Mutations in a nanobody against a CDGSH zinc finger protein

The target is the iron-binding zinc finger CDGSH type domain-containing protein.

Target sequence, possibly one domain of the protein: MSVTIKVMDDGPFMVMGDFDIVDMEGRKFQFDKAQPIALCRCGKSASEPFCDGNHITMAYKSRVRA

Starting nanobody, numbered sequentially like the target: QVQLQESGGGLVQAGGSLRLSCAASGNISYIINMGWYRQAPGKEREFVASINVYGVTKYADSVKGRFTISRDNAKNTVYLQMNSLKPEDTAVYYCAVIDLDLDPDFRFTLYWGQGTQVTVSS

Computed backbone of the complex, before any changes:
Amino acid sequence: MSVTIKVMDDGPFMVMGDFDIVDMEGRKFQFDKAQPIALCRCGKSASEPFCDGNHITMAYKSRVRA
Amino acid sequence: QVQLQESGGGLVQAGGSLRLSCAASGNISYIINMGWYRQAPGKEREFVASINVYGVTKYADSVKGRFTISRDNAKNTVYLQMNSLKPEDTAVYYCAVIDLDLDPDFRFTLYWGQGTQVTVSS
């Protein structure tokens, strides 16, 4: 099963599929696997690596096209 | 659409306490962040406190130790307990909610309440 990562305009990475998220030491982050996951791109989340909406409040701007 | 209903504002003497509430209703998908902002006359709206979906809180330096934010996820409600109130806390307090629409395109939307007046007299 593939994993899809959608790079949102002015926002997080949205990750869909079956995957693990591990820190630099290989330990797994716990998260609700029943939902798509939003990963911080703006660097301002209080709960990194997960998005908490601060890209909105900090007016993060980024548009990327392949 | 998400509707926000604020309550709990009013007039209080310095040193007193108030508890603000903000209930979110309507087409809620996934509330990722809730918070409070305030605007005093002639000033820009400023951040007061927030609590994200993971329970992590943030506070402006001016309110740390005096204000406590909490949320009740079952009621989609955020609270602000304001203790040791000072005249400089006088402002209109606005609830803010960030909803993530999981279907179909993962839109993040910031909603604002109408504001509730808090007045702290000396």

All structures and binding effects described here are predicted by computation rather than measured in a laboratory.

With the starting nanobody as the reference, what does L100→K + F108→T in CDR3 do? It is predicted to be very damaging. In the reference, F108 rests against the target's P12, C51, H55 and I56, while L100 only grazes target M14. The variant cannot be placed reliably, but trading a broad aromatic ring for a small polar side chain plausibly costs much of that packing.

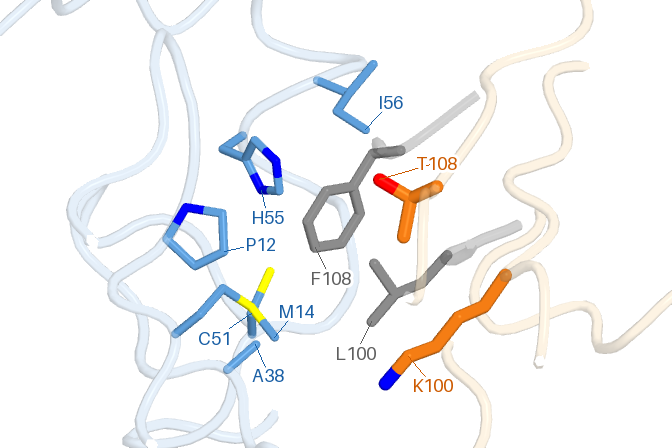
L100→K + F108→T near target P12, M14, C51, H55 and I56, with old side chains gray, new ones orange and target residues blue. These views use one predicted model apiece and draw its polar contacts as dashes; some don't hold up in repeat predictions, and the text doesn't count them.

How does L102→I + L110→T, also in CDR3, compare with the reference? This variant is expected to be a much weaker binder. Binder L102 has no steady partner, whereas L110 lies against I56 in a target helix. The new contacts are uncertain, though threonine may be too short and polar to cover that isoleucine.

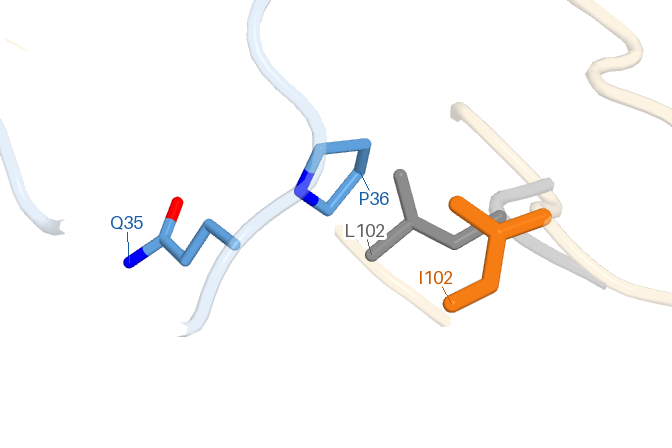
L102→I, shown with target Q35 and P36.

What follows from I32→Y + Y54→D, in CDR1 and CDR2 respectively? The pair is computed to be strongly unfavorable. Binder I32 originally touches target C51 and D52, and Y54 leans on target S47 and F50. No dependable binding geometry emerges. Tyrosine might crowd the first site, while aspartate replaces a ring with a charge that is costly to bury.

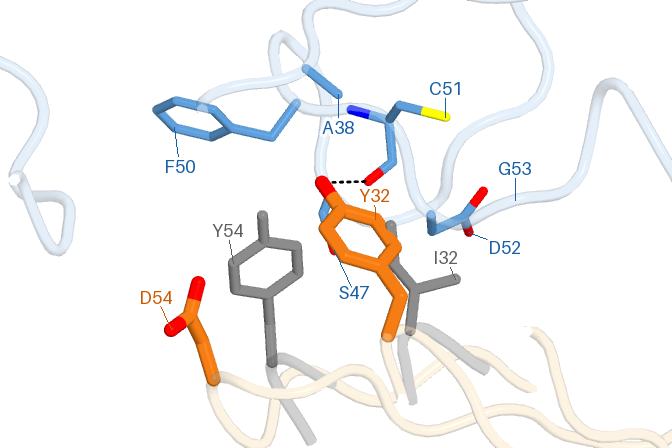
I32→Y + Y54→D, shown with target S47, F50, C51 and D52.

What about I32→L + F108→I, which keeps both positions hydrophobic? It is predicted to be damaging. Neither new side chain can be located with confidence. Shape may matter as well as hydrophobicity: leucine branches differently beside target C51 and D52, and isoleucine lacks the flat face that F108 offers target P12 and H55.

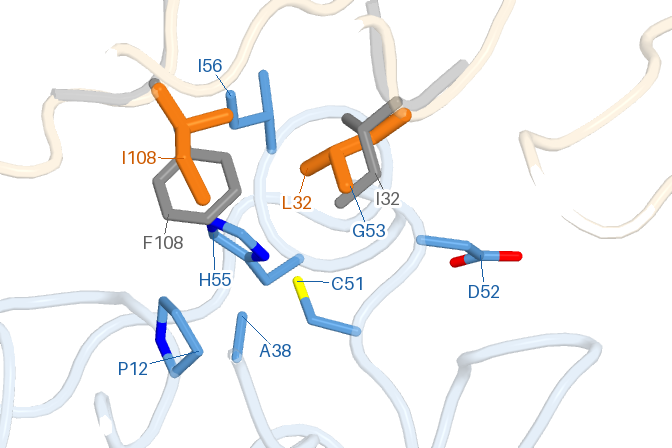
I32→L + F108→I among target P12, C51, D52, H55 and I56.

How does the nanobody fare with I32→R + L102→S? It is expected to be a weaker binder than the reference. Since binder L102 has no lasting contact to lose, suspicion falls on the long, charged arginine replacing I32 against target C51 and D52. That remains an inference, because the mutations come together and their placement is unresolved.

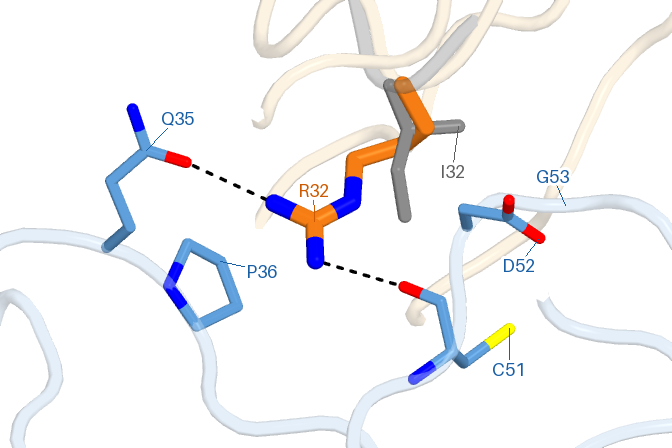
I32→R, shown with target Q35, P36, C51 and D52.

What is the effect of Y54→I + L102→F, which removes a ring from CDR2 and adds one to CDR3? It is computed to be highly unfavorable. The model settles on no clear arrangement. Isoleucine may fail to reproduce the fit of Y54 against target S47 and F50, and any benefit from phenylalanine at the previously unengaged position 102 is not enough to compensate.

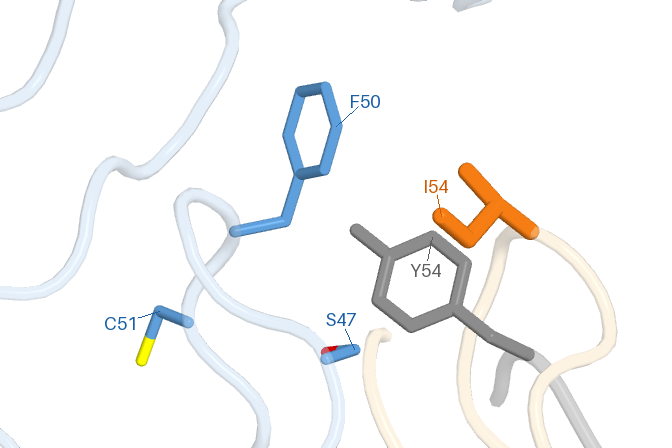
Y54→I beside target S47, F50 and C51.

Does I32→N + F108→H help or hurt? It is predicted to be severely damaging. Both original side chains are nonpolar and touch target C51, and both replacements are polar. Their own contacts are unknown, but burying polar groups without hydrogen-bond partners could explain the loss, even though histidine keeps a ring.

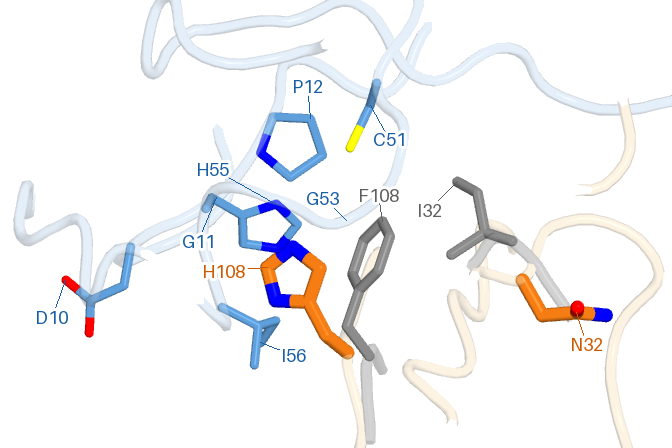
I32→N + F108→H laid onto the earlier design's pose, with target P12, C51, H55 and I56.

Where does L102→Y + F108→V stand against the reference? It is expected to be a weaker binder, and how it would sit is unclear. Valine is probably too small to span target P12, C51, H55 and I56 as phenylalanine does. Threonine, isoleucine, histidine and valine at binder position 108 all accompany losses, although always with a second mutation.

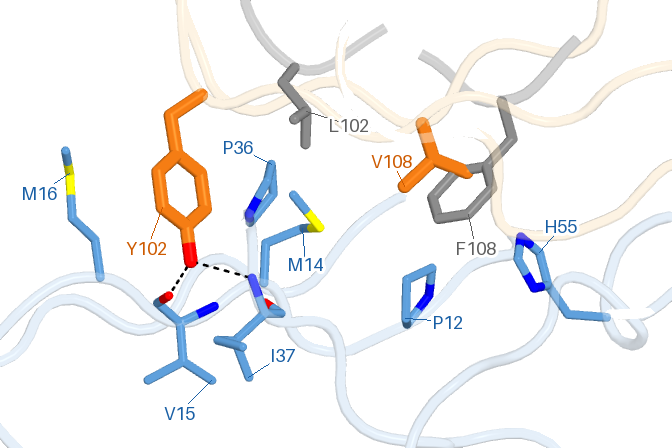
L102→Y + F108→V, shown with target P12, M14, M16, P36 and H55.

What happens with Y54→F + I98→L? The pair is computed to be very unfavorable, despite its conservative chemistry. The first mutation removes a hydroxyl from the ring beside target S47 and F50, and the second moves a branch in the CDR3 residue that meets target G53. Either site may demand a close fit, but with no trustworthy geometry for the variant, the contacts do not explain so large a loss.

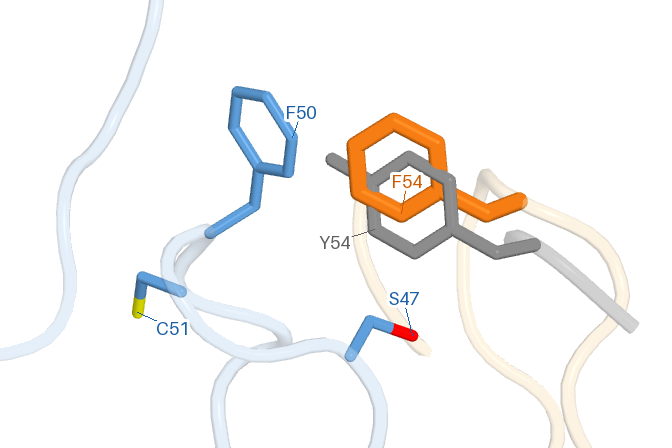
Y54→F beside target S47, F50 and C51.

How does Y30→R + I32→M in CDR1 turn out? It is predicted to be advantageous and becomes the reference. Y30 has no steady contact, whereas R30 forms hydrogen bonds to target Q35 and the backbone of P36. M32 still rests on target D52, though no longer on C51. Arginine's reach and hydrogen-bond donors offer a likely explanation, but its share cannot be separated from methionine's.

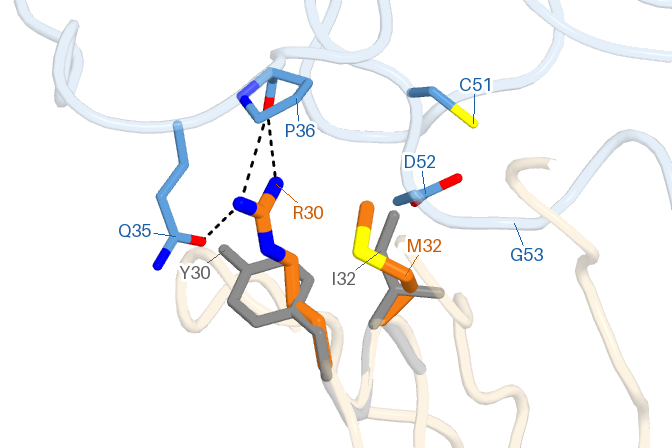
Y30→R + I32→M, shown with target Q35, P36, C51 and D52.

On this new reference, what does M32→I + L110→Y do? It is predicted to be very damaging. In the reference, M32 meets target D52 and L110 meets target I56, and neither replacement can be positioned reliably. Methionine may suit the loop once R30 is present, or tyrosine may fit poorly against the helix. The pair does not distinguish these possibilities.

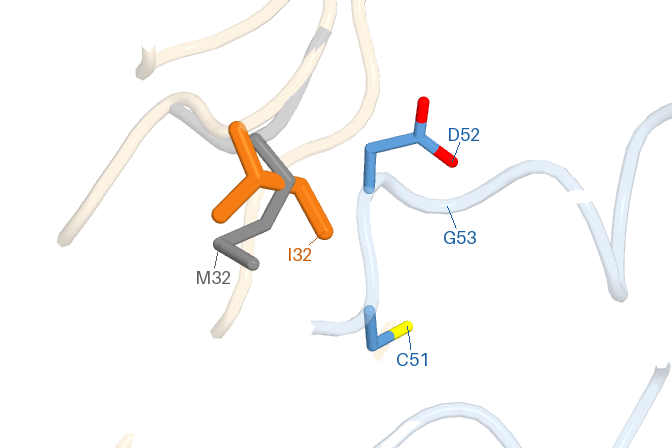
M32→I beside target C51, D52 and G53.

What comes of L102→Y + L110→W? It is predicted to be tolerated, about level with the reference, and is not carried forward. W110 keeps leucine's contact with target I56 and extends to T57. Y102 brushes target Q35 and P36, where leucine brushes only Q35. Meanwhile, binder R30 loses its hydrogen bond to the target's P36 backbone, so gains and losses may cancel.

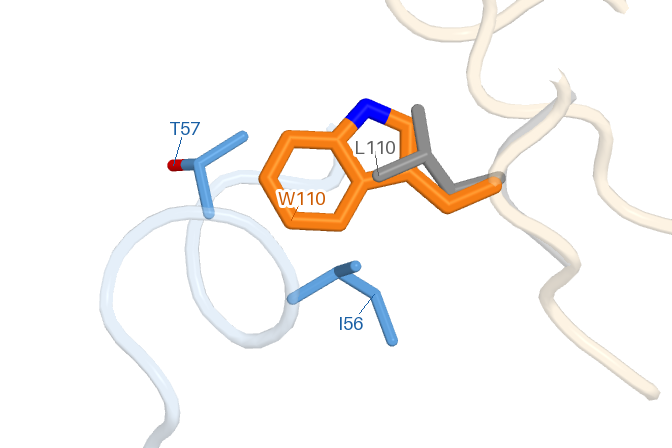
L110→W beside target I56 and T57.

How does N33→I + D105→L, in CDR1 and CDR3, affect the design? It is computed to be strongly unfavorable. Binder N33 forms a hydrogen bond to the backbone of target D52, while D105 only skims target M8. The variant's arrangement is uncertain, but an isoleucine side chain cannot make that bond, which is a plausible cause.

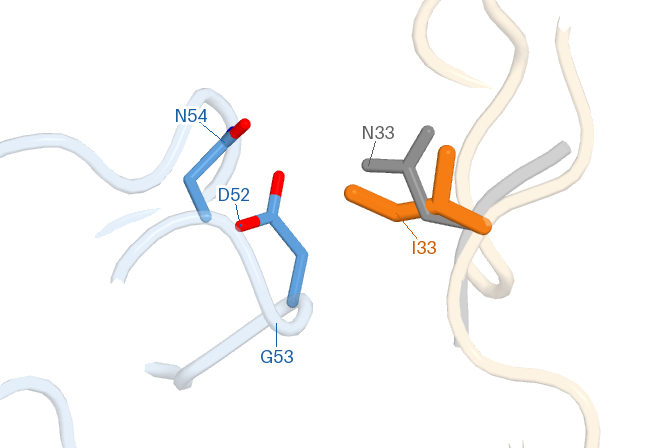
N33→I beside target D52, G53 and N54.

What is the result of V56→S + D103→T, in CDR2 and CDR3? The variant is expected to be a stronger binder and takes over as the reference. Valine simply touches target A46. Serine keeps that contact and adds hydrogen bonds to the A46 backbone and to target S47, and binder K58 gains one to the backbone of target K44. Position 103 has no steady contact before or after, so the likelier source of the gain is a small hydroxyl meeting this loop's polar groups.

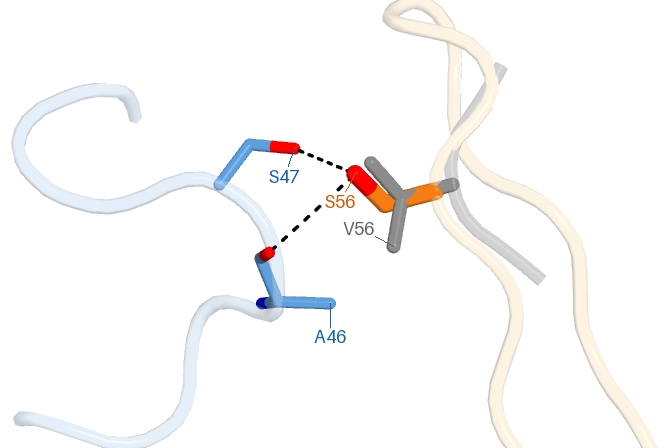
V56→S beside target A46 and S47.

What does K58→E + P104→E, in CDR2 and CDR3, bring? It is computed to be favorable, and both mutations join the reference. E58 stays against target A46, giving up lysine's hydrogen bond to the K44 backbone for one to target N54. It also lies near the like charge of target D52, a cost that is apparently outweighed. Neither proline nor glutamate at 104 engages the target steadily, although an effect on the shape of CDR3 is possible.

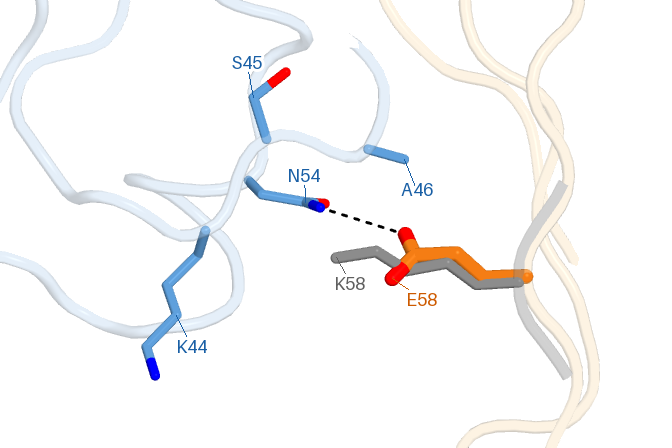
K58→E, shown with target K44, S45, A46 and N54.

How does L102→F + F106→L in CDR3 compare? It is expected to be a weaker binder, so the reference stands. F102 settles against target Q35 and P36, where leucine only grazes Q35. However, F106 covers target M14, M16 and P36, and L106 no longer reaches M16. Aromatic rings pair well with methionine, and that loss may outweigh the added packing.

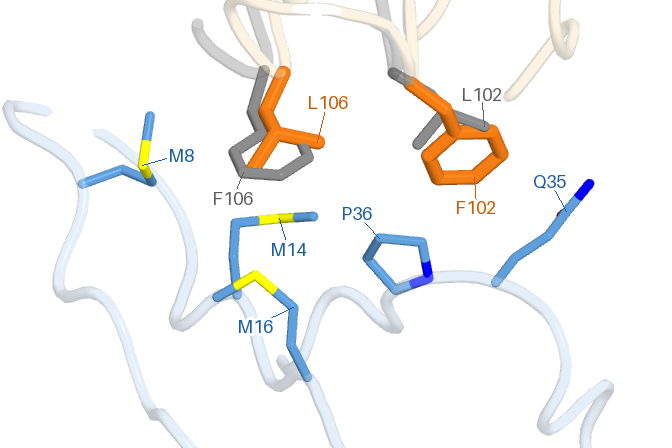
L102→F + F106→L among target M14, M16, Q35 and P36.

The best design overall carries Y30→R + I32→M + V56→S + K58→E + D103→T + P104→E. It is expected to be a much stronger binder than the starting nanobody, and its interface is predicted with moderate confidence.

Its sequence: QVQLQESGGGLVQAGGSLRLSCAASGNISRIMNMGWYRQAPGKEREFVASINVYGSTEYADSVKGRFTISRDNAKNTVYLQMNSLKPEDTAVYYCAVIDLDLTEDFRFTLYWGQGTQVTVSS

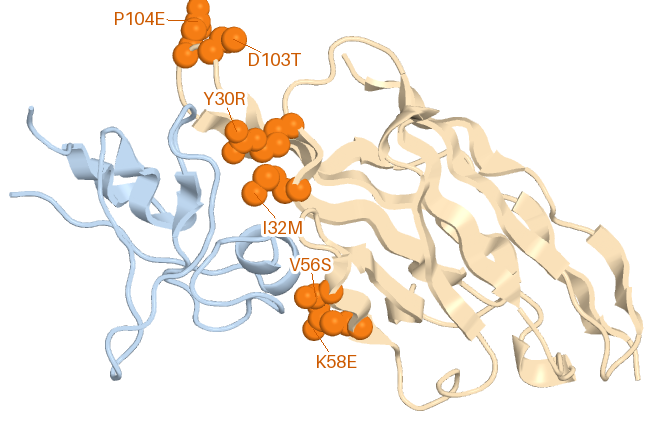
The whole final complex, with the target pale blue, the binder pale orange and side chains that differ from the start as orange spheres.

Against this target, the predictions favor a hydrophobic face on CDR3. Binder F108 covers the target patch of P12, C51, G53, H55 and I56, F106 covers M14, M16 and P36, and I98 and L110 meet I56. Phenylalanine appears preferable at both 106 and 108, while 110 accepts tryptophan, at least alongside Y102.

Along the target's loops, the predictions favor hydrogen-bonding side chains: binder R30 to the P36 backbone, N33 to the D52 backbone, N52 to S47 and D52, and S56 to the A46 backbone and S47. Binder E58 adds a bond to N54 in the adjoining helix. Among these polar contacts, binder M32 rests on target D52, and binder Y54 on target S47 and F50.

The predictions argue against shrinking either phenylalanine, making position 108 polar or position 33 nonpolar, putting threonine or tyrosine at 110, and replacing Y54 or I98, even with close relatives. Because every variant carries two mutations, each of these single-position preferences is an inference.